Tuning a nanobody against a molybdopterin synthase sulfur carrier subunit

The target is the molybdopterin synthase sulfur carrier subunit from Aeromicrobium: MTRIRLFAAARHSVGRAEFGLEELDLNDPTTVGAIIEALSGYAPGARRVLEGCSVLVDGERRSSGGRVEGAQTVDLLPPFAGG

The starting binder is a nanobody of 120 residues: QVQLQESGGGLVQPGGSLRLSCAASGLDINTALMSWYRQAPGKERELVATTIGLGSYAQYADSVKGRFTISRDNAKNTVSLQMNSLKPEDTAVYYCNLDVPSYYDSAEYWGQGTQVTVSS

Folding the sequences together gives this model.
């Protein structure tokens, strides 16, 4: 069961820290981009924050076309703010 | 009860090195986003480096990139910050931070801080 975890500004923009992948009801194959698009509709302003996130699949960064089959976690991290 | 204990701070000359450690008890760091922050006198706390409990992800502030390395030892439940080529501008209290999401909420934990002083 794949867990989608949202950190920091990503969490605040959506209003939740975690989703199950099946809650998003996405088609196969599921990609990082599809997850971002589904979450962008959860609250006003979420899209802007989520579009800037790095996405990690089992701890490894993947681009929006990256697949998530068999992953245990998908982590959304807002852009690193160096200062 | 979750506790974070930082260690490894001290006084060092410019160009020197220190290794900070943060030992966690009461939770498994492989479930956490782990970060080092620092705060210099009169300044706001700033994010220095971040890693996640599994995988190879790490990110750094531009001011420390190439000089600092964050690492973790899941068996010892410890996250570390290797600081090389230290500069006076790195002088600050360094804090360990762990963020652990749960379904509708998250738990964030902070250590007490360890002082790093870089002076000639």

The site on the target includes a hydrophobic surface formed by F7, L56, L77 and F80, a helix bearing R11 and H12, and stretches around A17 and G59. Both chains are numbered sequentially, without an antibody numbering scheme. All structures and binding outcomes here come from computation, not measurement. Each round makes changes to the parent sequence, meaning the best design so far.

What happens with Y to H at position 57 and D to Y at position 105? In the binder's CDR2, Y57 rests against target L56 and L77, while D105 in CDR3 only grazes target A17. Predicted affinity is lower, and the parent sequence stays. H57 keeps L56 but loses L77, and binder S56 loses its hydrogen bonds to target E60. Since Y105 remains peripheral, the smaller, more polar ring at 57 is the likelier cause.

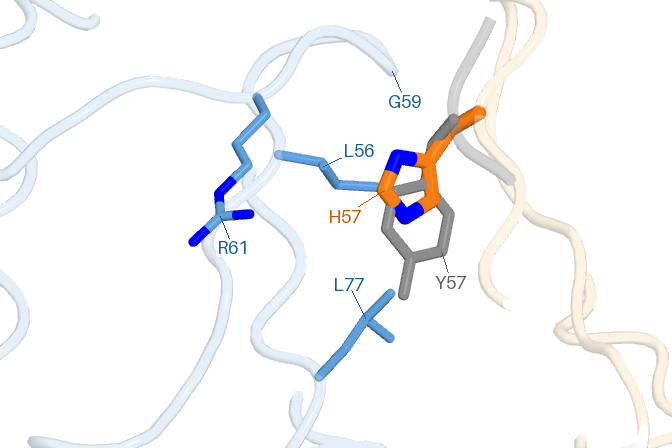
Y to H at position 57 near target L56 and L77, with the old side chain gray, the new one orange and target residues blue. Each close-up shows one of several predicted models, with close polar atoms joined by dashes; only those that persist from model to model count as bonds in the text.

How does the binder respond to S to A at position 106, where the CDR3 serine touches target R11 and hydrogen bonds to it? Predicted affinity is about the same, and the change is not kept. Alanine still lies against R11, which suggests that the hydroxyl adds little here.

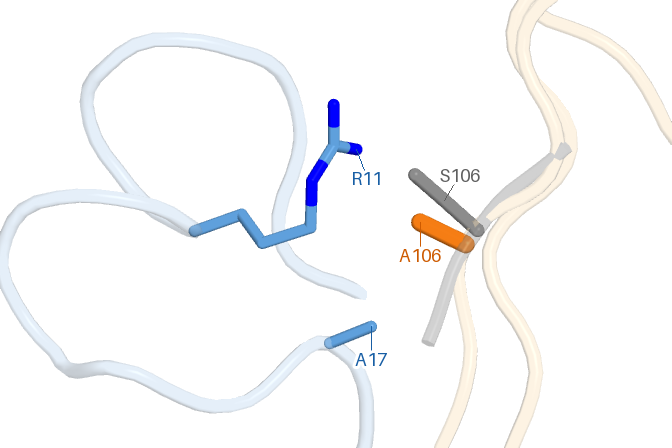
S to A at position 106, with target R11 and A17.

What about Y to F at position 57 with Y to G at position 103? Binder Y57 contacts target L56 and L77, while Y103 in CDR3 lies against target R16 and E18 and hydrogen bonds to both. The calculation favors the pair, which becomes the parent sequence. F57 holds both leucines, and the backbones of binder G103 and Y104 gain hydrogen bonds to target A17. Glycine may let the loop settle along the target backbone, though neither change is tested alone.

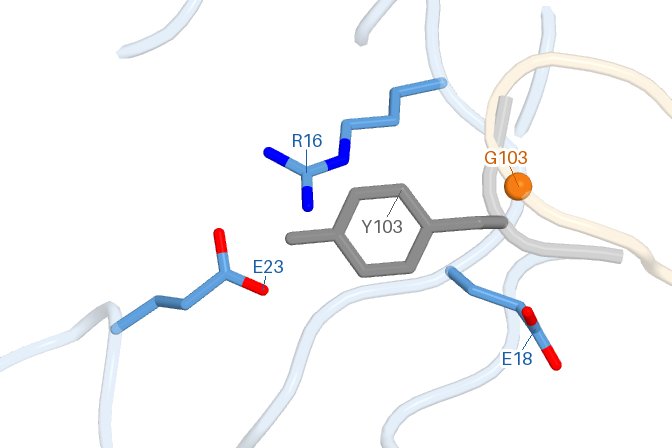
Y to G at position 103, with target R16, E18 and E23.

What follows from S to H at position 56 and F to V at position 57? Binder S56 hydrogen bonds to target E60, and F57 covers target L56 and L77. Predicted affinity is much lower, so both changes are dropped. H56 finds no steady partner, and V57 reaches only L56. Losing the polar link and some hydrophobic cover could both contribute.

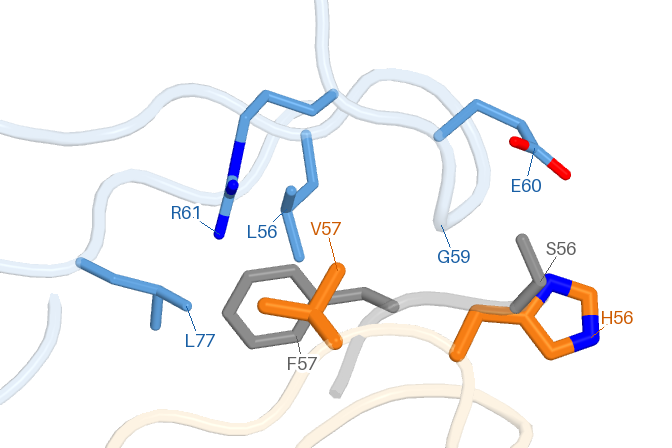
S to H at position 56 and F to V at position 57, with target L56, E60 and L77.

Does I to L at position 52 matter, given that this CDR2 isoleucine meets target F7, L56 and D75? The calculation is essentially indifferent, and isoleucine stays. Leucine loses F7 but keeps the others, so its similar size and hydrophobicity seem to suffice in this setting.

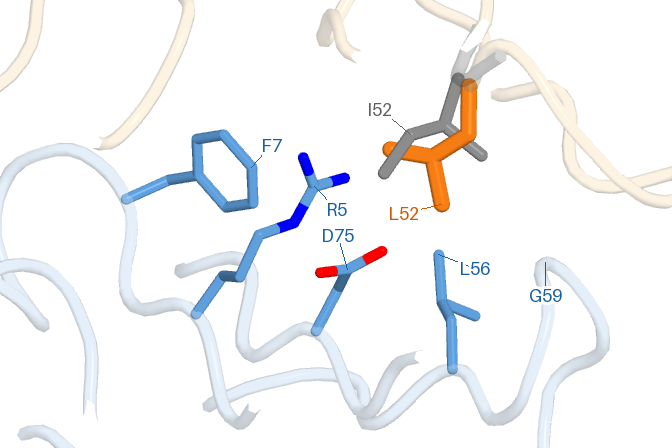
I to L at position 52, with target F7, L56 and D75.

What comes of G to Y at position 55 and S to L at position 102? G55 in CDR2 only brushes target D58, G59 and E60, as S102 in CDR3 does target A17 and E18. Predicted affinity is higher, and both changes enter the parent sequence. Y55 lies against D58 and G59, while L102 has no lasting contact. The binder shifts, bringing its L33 and L47 onto target P78 and letting its D99 hydrogen bond to the backbone of target A8, although some other contacts go. The new ring is a plausible cause, but this round does not isolate it.

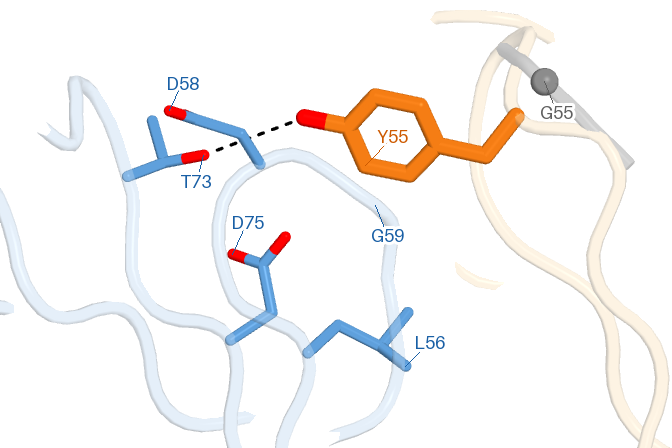
G to Y at position 55 near target D58 and G59, with the old binder laid onto the new pose.

How do D to E at position 99 and S to V at position 106 fare? In CDR3, D99 touches target F7, hydrogen bonds to the A8 backbone and forms a salt bridge with R11, which binder S106 also hydrogen bonds. The pair is strongly disfavored by the calculation and discarded. E99 keeps those interactions, but V106 cannot form the serine's hydrogen bond, binder L33 loses target L77, and binder E108 loses its bond to target H12. The larger side chains may crowd the space around R11.

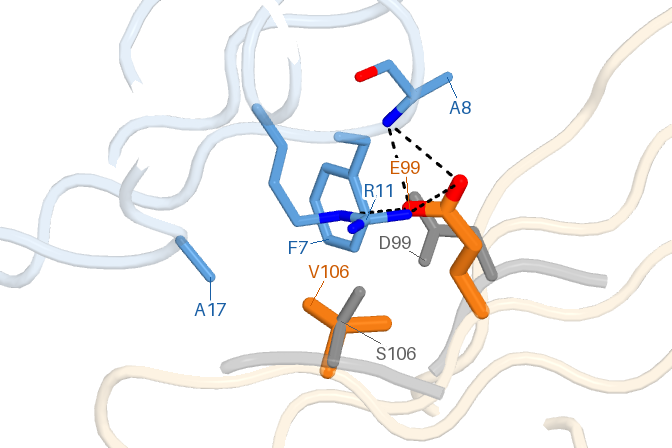
D to E at position 99 and S to V at position 106, with target F7, A8 and R11.

What if Y to G at position 55 accompanies E to D at position 108? Binder Y55 sits on target D58 and G59, while E108 in CDR3 makes a salt bridge to target R11 and a hydrogen bond to H12. Predicted affinity falls, and neither change is kept. G55 hardly reaches the target, and D108 has no steady contact, probably because it is too short. The contacts gained in the earlier shift also disappear despite binder L102 remaining, which supports a role for Y55 in setting the pose.

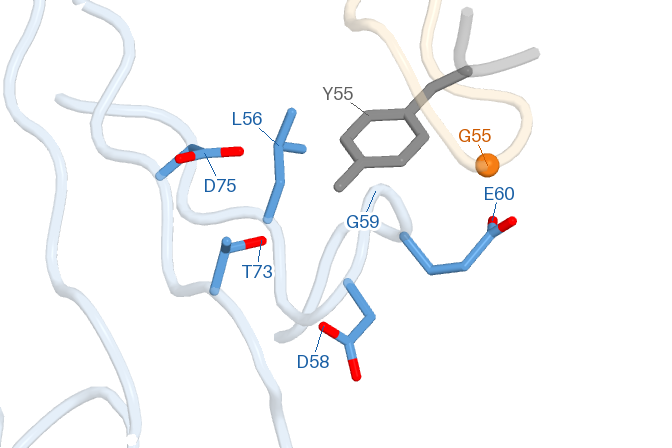
Y to G at position 55, with target D58, G59 and E60.

Where do Y to E at position 55 and G to Y at position 103 lead? Binder Y55 covers target D58 and G59, and G103 now only skims target A17 and E18. The calculation strongly disfavors this design, leaving the parent sequence in place. Y103 makes backbone hydrogen bonds with A17 and E18, but E55 lands against target G59 and E60, and the contacts with target P78 are lost. Repulsion from the acidic target loop is a likely contributor.

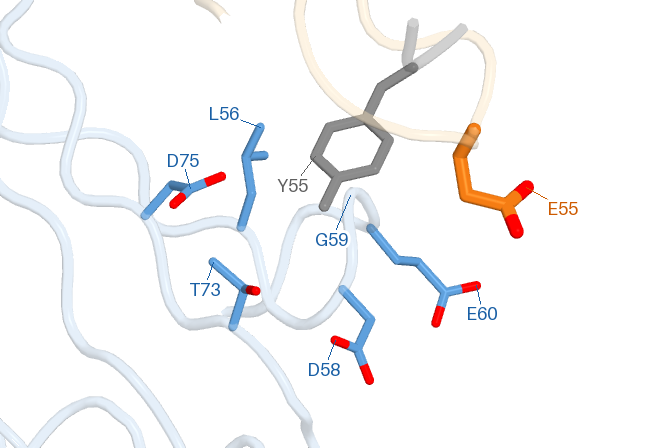
Y to E at position 55, with target D58, G59 and E60.

What is the effect of L to D at position 33 with F to V at position 57? L33 in CDR1 nestles against target F7, L77 and P78, and binder F57 against target L56 and L77. Predicted affinity drops sharply, and the pair is set aside. In a shifted pose, D33 hydrogen bonds to the target A8 backbone and forms a salt bridge with R11, while V57 scarcely reaches L77. The new polar contacts apparently cannot repay the lost hydrophobic ones.

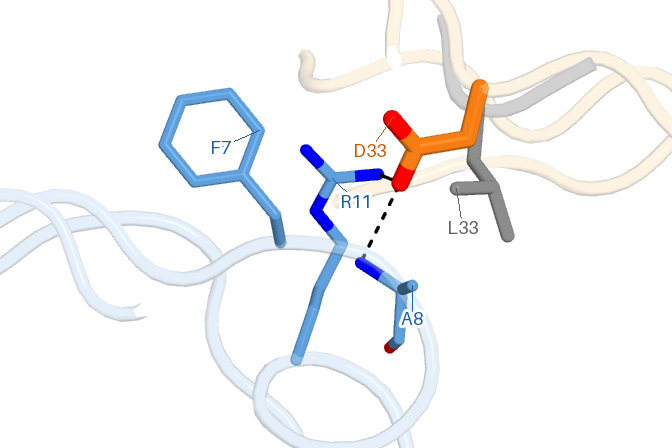
L to D at position 33 near target F7, A8 and R11, with the old binder laid onto the new pose.

What does Y to P at position 55 do alone, replacing the ring that lies on target D58 and G59? It is disfavored by the calculation, so tyrosine stays. Proline makes no stable contact, and binder I52 trades target D75 for L77. The missing aromatic surface may explain this, as may proline's constraint on the backbone.

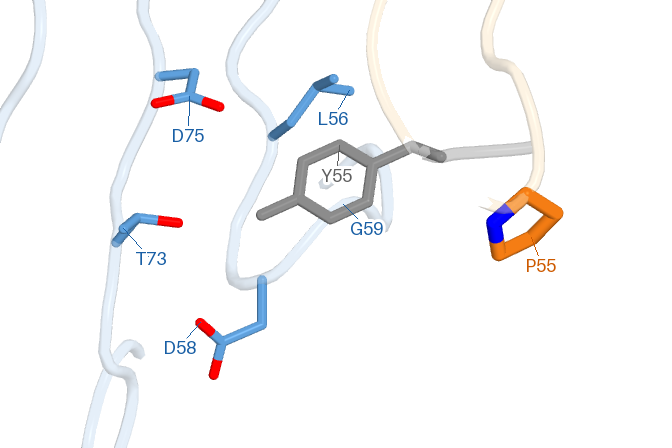
Y to P at position 55, with target D58, G59 and D75.

How about Q to R at position 59 and D to A at position 99? Q59 in CDR2 hydrogen bonds to target S54 and touches F80, while binder D99 engages target F7, A8 and R11. Predicted affinity is far lower, and neither change survives. A99 loses the salt bridge and the backbone hydrogen bond. R59 keeps F80 and bonds to the target P78 backbone, but puts positive charge near target R61. Either electrostatic cost could be responsible.

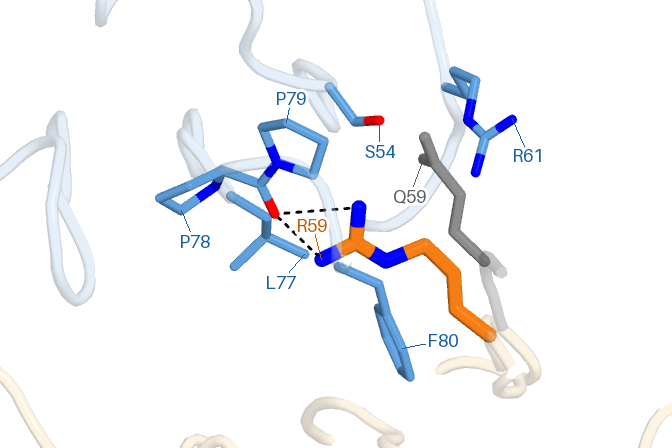
Q to R at position 59, with target S54, R61, P78 and F80.

What results when L to G at position 33 joins F to V at position 57? Binder L33 meets target F7, L77 and P78, and F57 meets target L56 and L77. The calculation disfavors the pair, and the parent sequence holds. Both new residues make only glancing contact, while binder T50 picks up L77 and P78. The loss is milder than with D33 and the same valine, suggesting that a charge at 33 costs more than a gap.

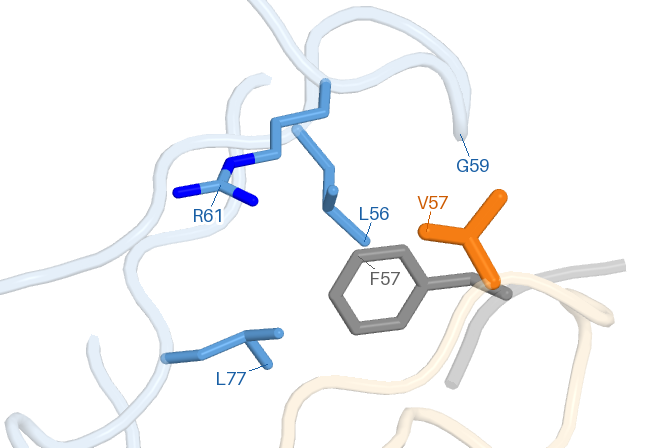
F to V at position 57, with target L56, G59 and L77.

What do D to Q at position 99 and P to R at position 101 bring? Both original CDR3 residues touch target F7, and D99 also bonds to target A8 and R11. The design is heavily disfavored by the calculation and is not kept. It cannot be placed reliably on the target, so no contacts explain the result. Removing an acid and adding a base near target arginines is one possible cause.

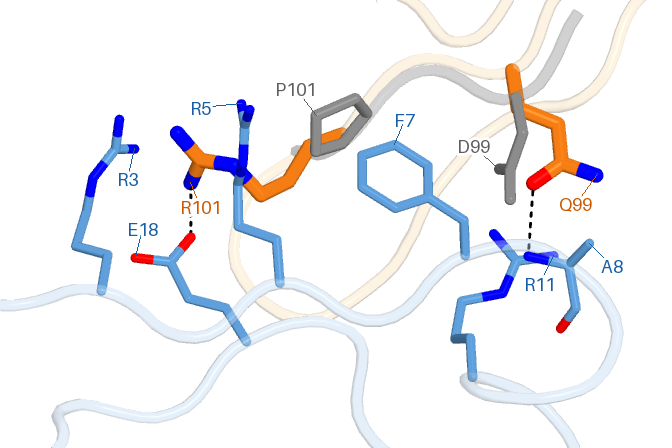
D to Q at position 99 and P to R at position 101, with target R5, F7 and R11.

And Y to D at position 55, where the binder's tyrosine leans on target D58 and G59? Predicted affinity is much lower, and the change is rejected. Aspartate holds no steady contact. It fares worse than proline did, which suggests that negative charge beside target D58 and E60 adds a penalty beyond losing the ring.

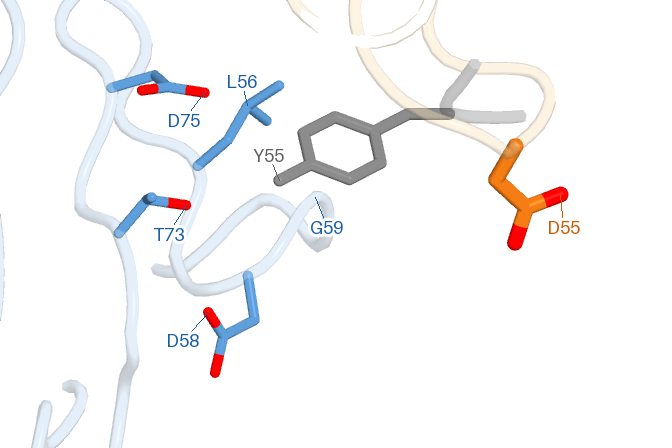
Y to D at position 55, with target D58, G59 and D75.

What does S to A at position 106 do in the present parent sequence, where serine still touches and hydrogen bonds to target R11? The calculation favors it, and it is carried forward. A106 stays against R11, and binder D99 gains a close contact with target A8. The same change was neutral earlier, so its value seems to depend on the intervening changes, perhaps through the shifted pose.

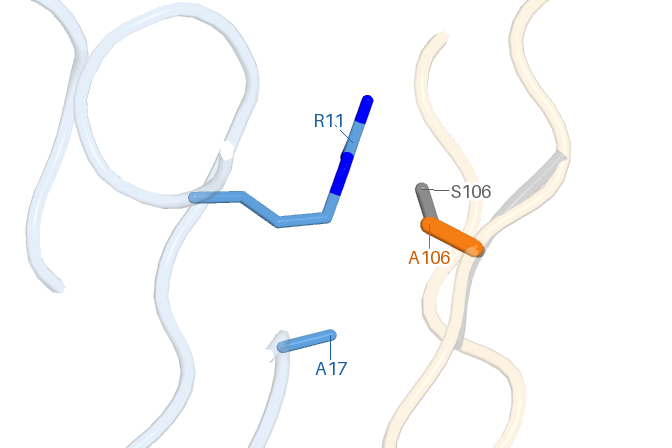
S to A at position 106, with target R11 and A17.

How do I to L at position 52 and E to Q at position 108 compare with the parent sequence? Binder I52 contacts target F7 and D75, and E108 bonds to target R11 and H12. Predicted affinity is lower, so neither is adopted. L52 keeps its partners and adds target L56, whereas Q108 only grazes the target. Leucine was neutral in an earlier background, making the lost charge the likelier cause.

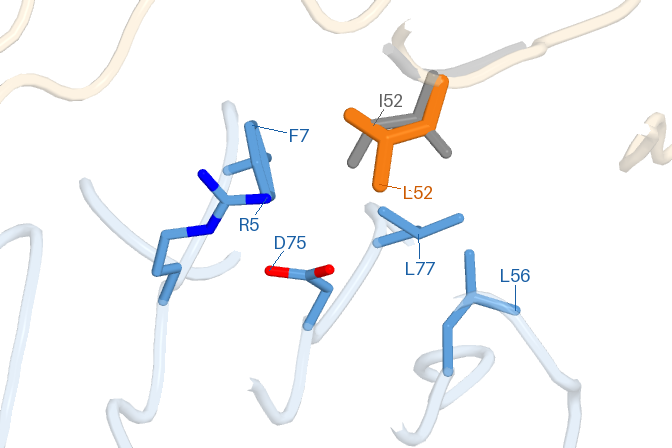
I to L at position 52, with target F7, L56 and D75.

The best design carries Y55, F57, L102, G103 and A106, and its predicted affinity is far higher than the starting binder's: QVQLQESGGGLVQPGGSLRLSCAASGLDINTALMSWYRQAPGKERELVATTIGLYSFAQYADSVKGRFTISRDNAKNTVSLQMNSLKPEDTAVYYCNLDVPLGYDAAEYWGQGTQVTVSS

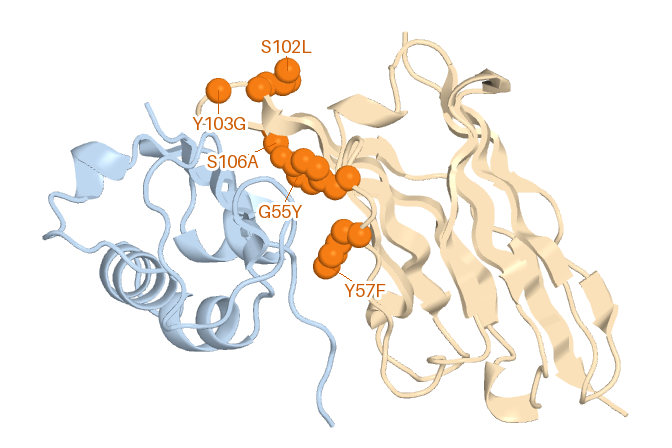
The final complex, with the target pale blue, the binder pale orange and side chains that differ from the start as orange spheres.

The predictions favor a binder that covers the target's hydrophobic surface with nonpolar side chains. In the confidently modelled final interface, binder L33, I52, F57 and P101 share target F7, L56 and L77, while framework L47 meets target P78 and F80. Binder Q59 adds a hydrogen bond to target S54, and Y104 holds target R16 and A17. Tyrosine is the preferred residue among those tried at binder position 55, where it lies on target D58 and G59 and hydrogen bonds to T73.

Around target R11, the predictions favor acids of particular lengths, aspartate at binder position 99 and glutamate at 108, with a small alanine at 106. They argue against acids at 33 or 55, smaller side chains at 33 or 57, arginine at 59 or 101, and neutral residues at 99 or 108. The evidence at 55 and 106 includes single changes, while these other preferences rest on paired changes and are less certain.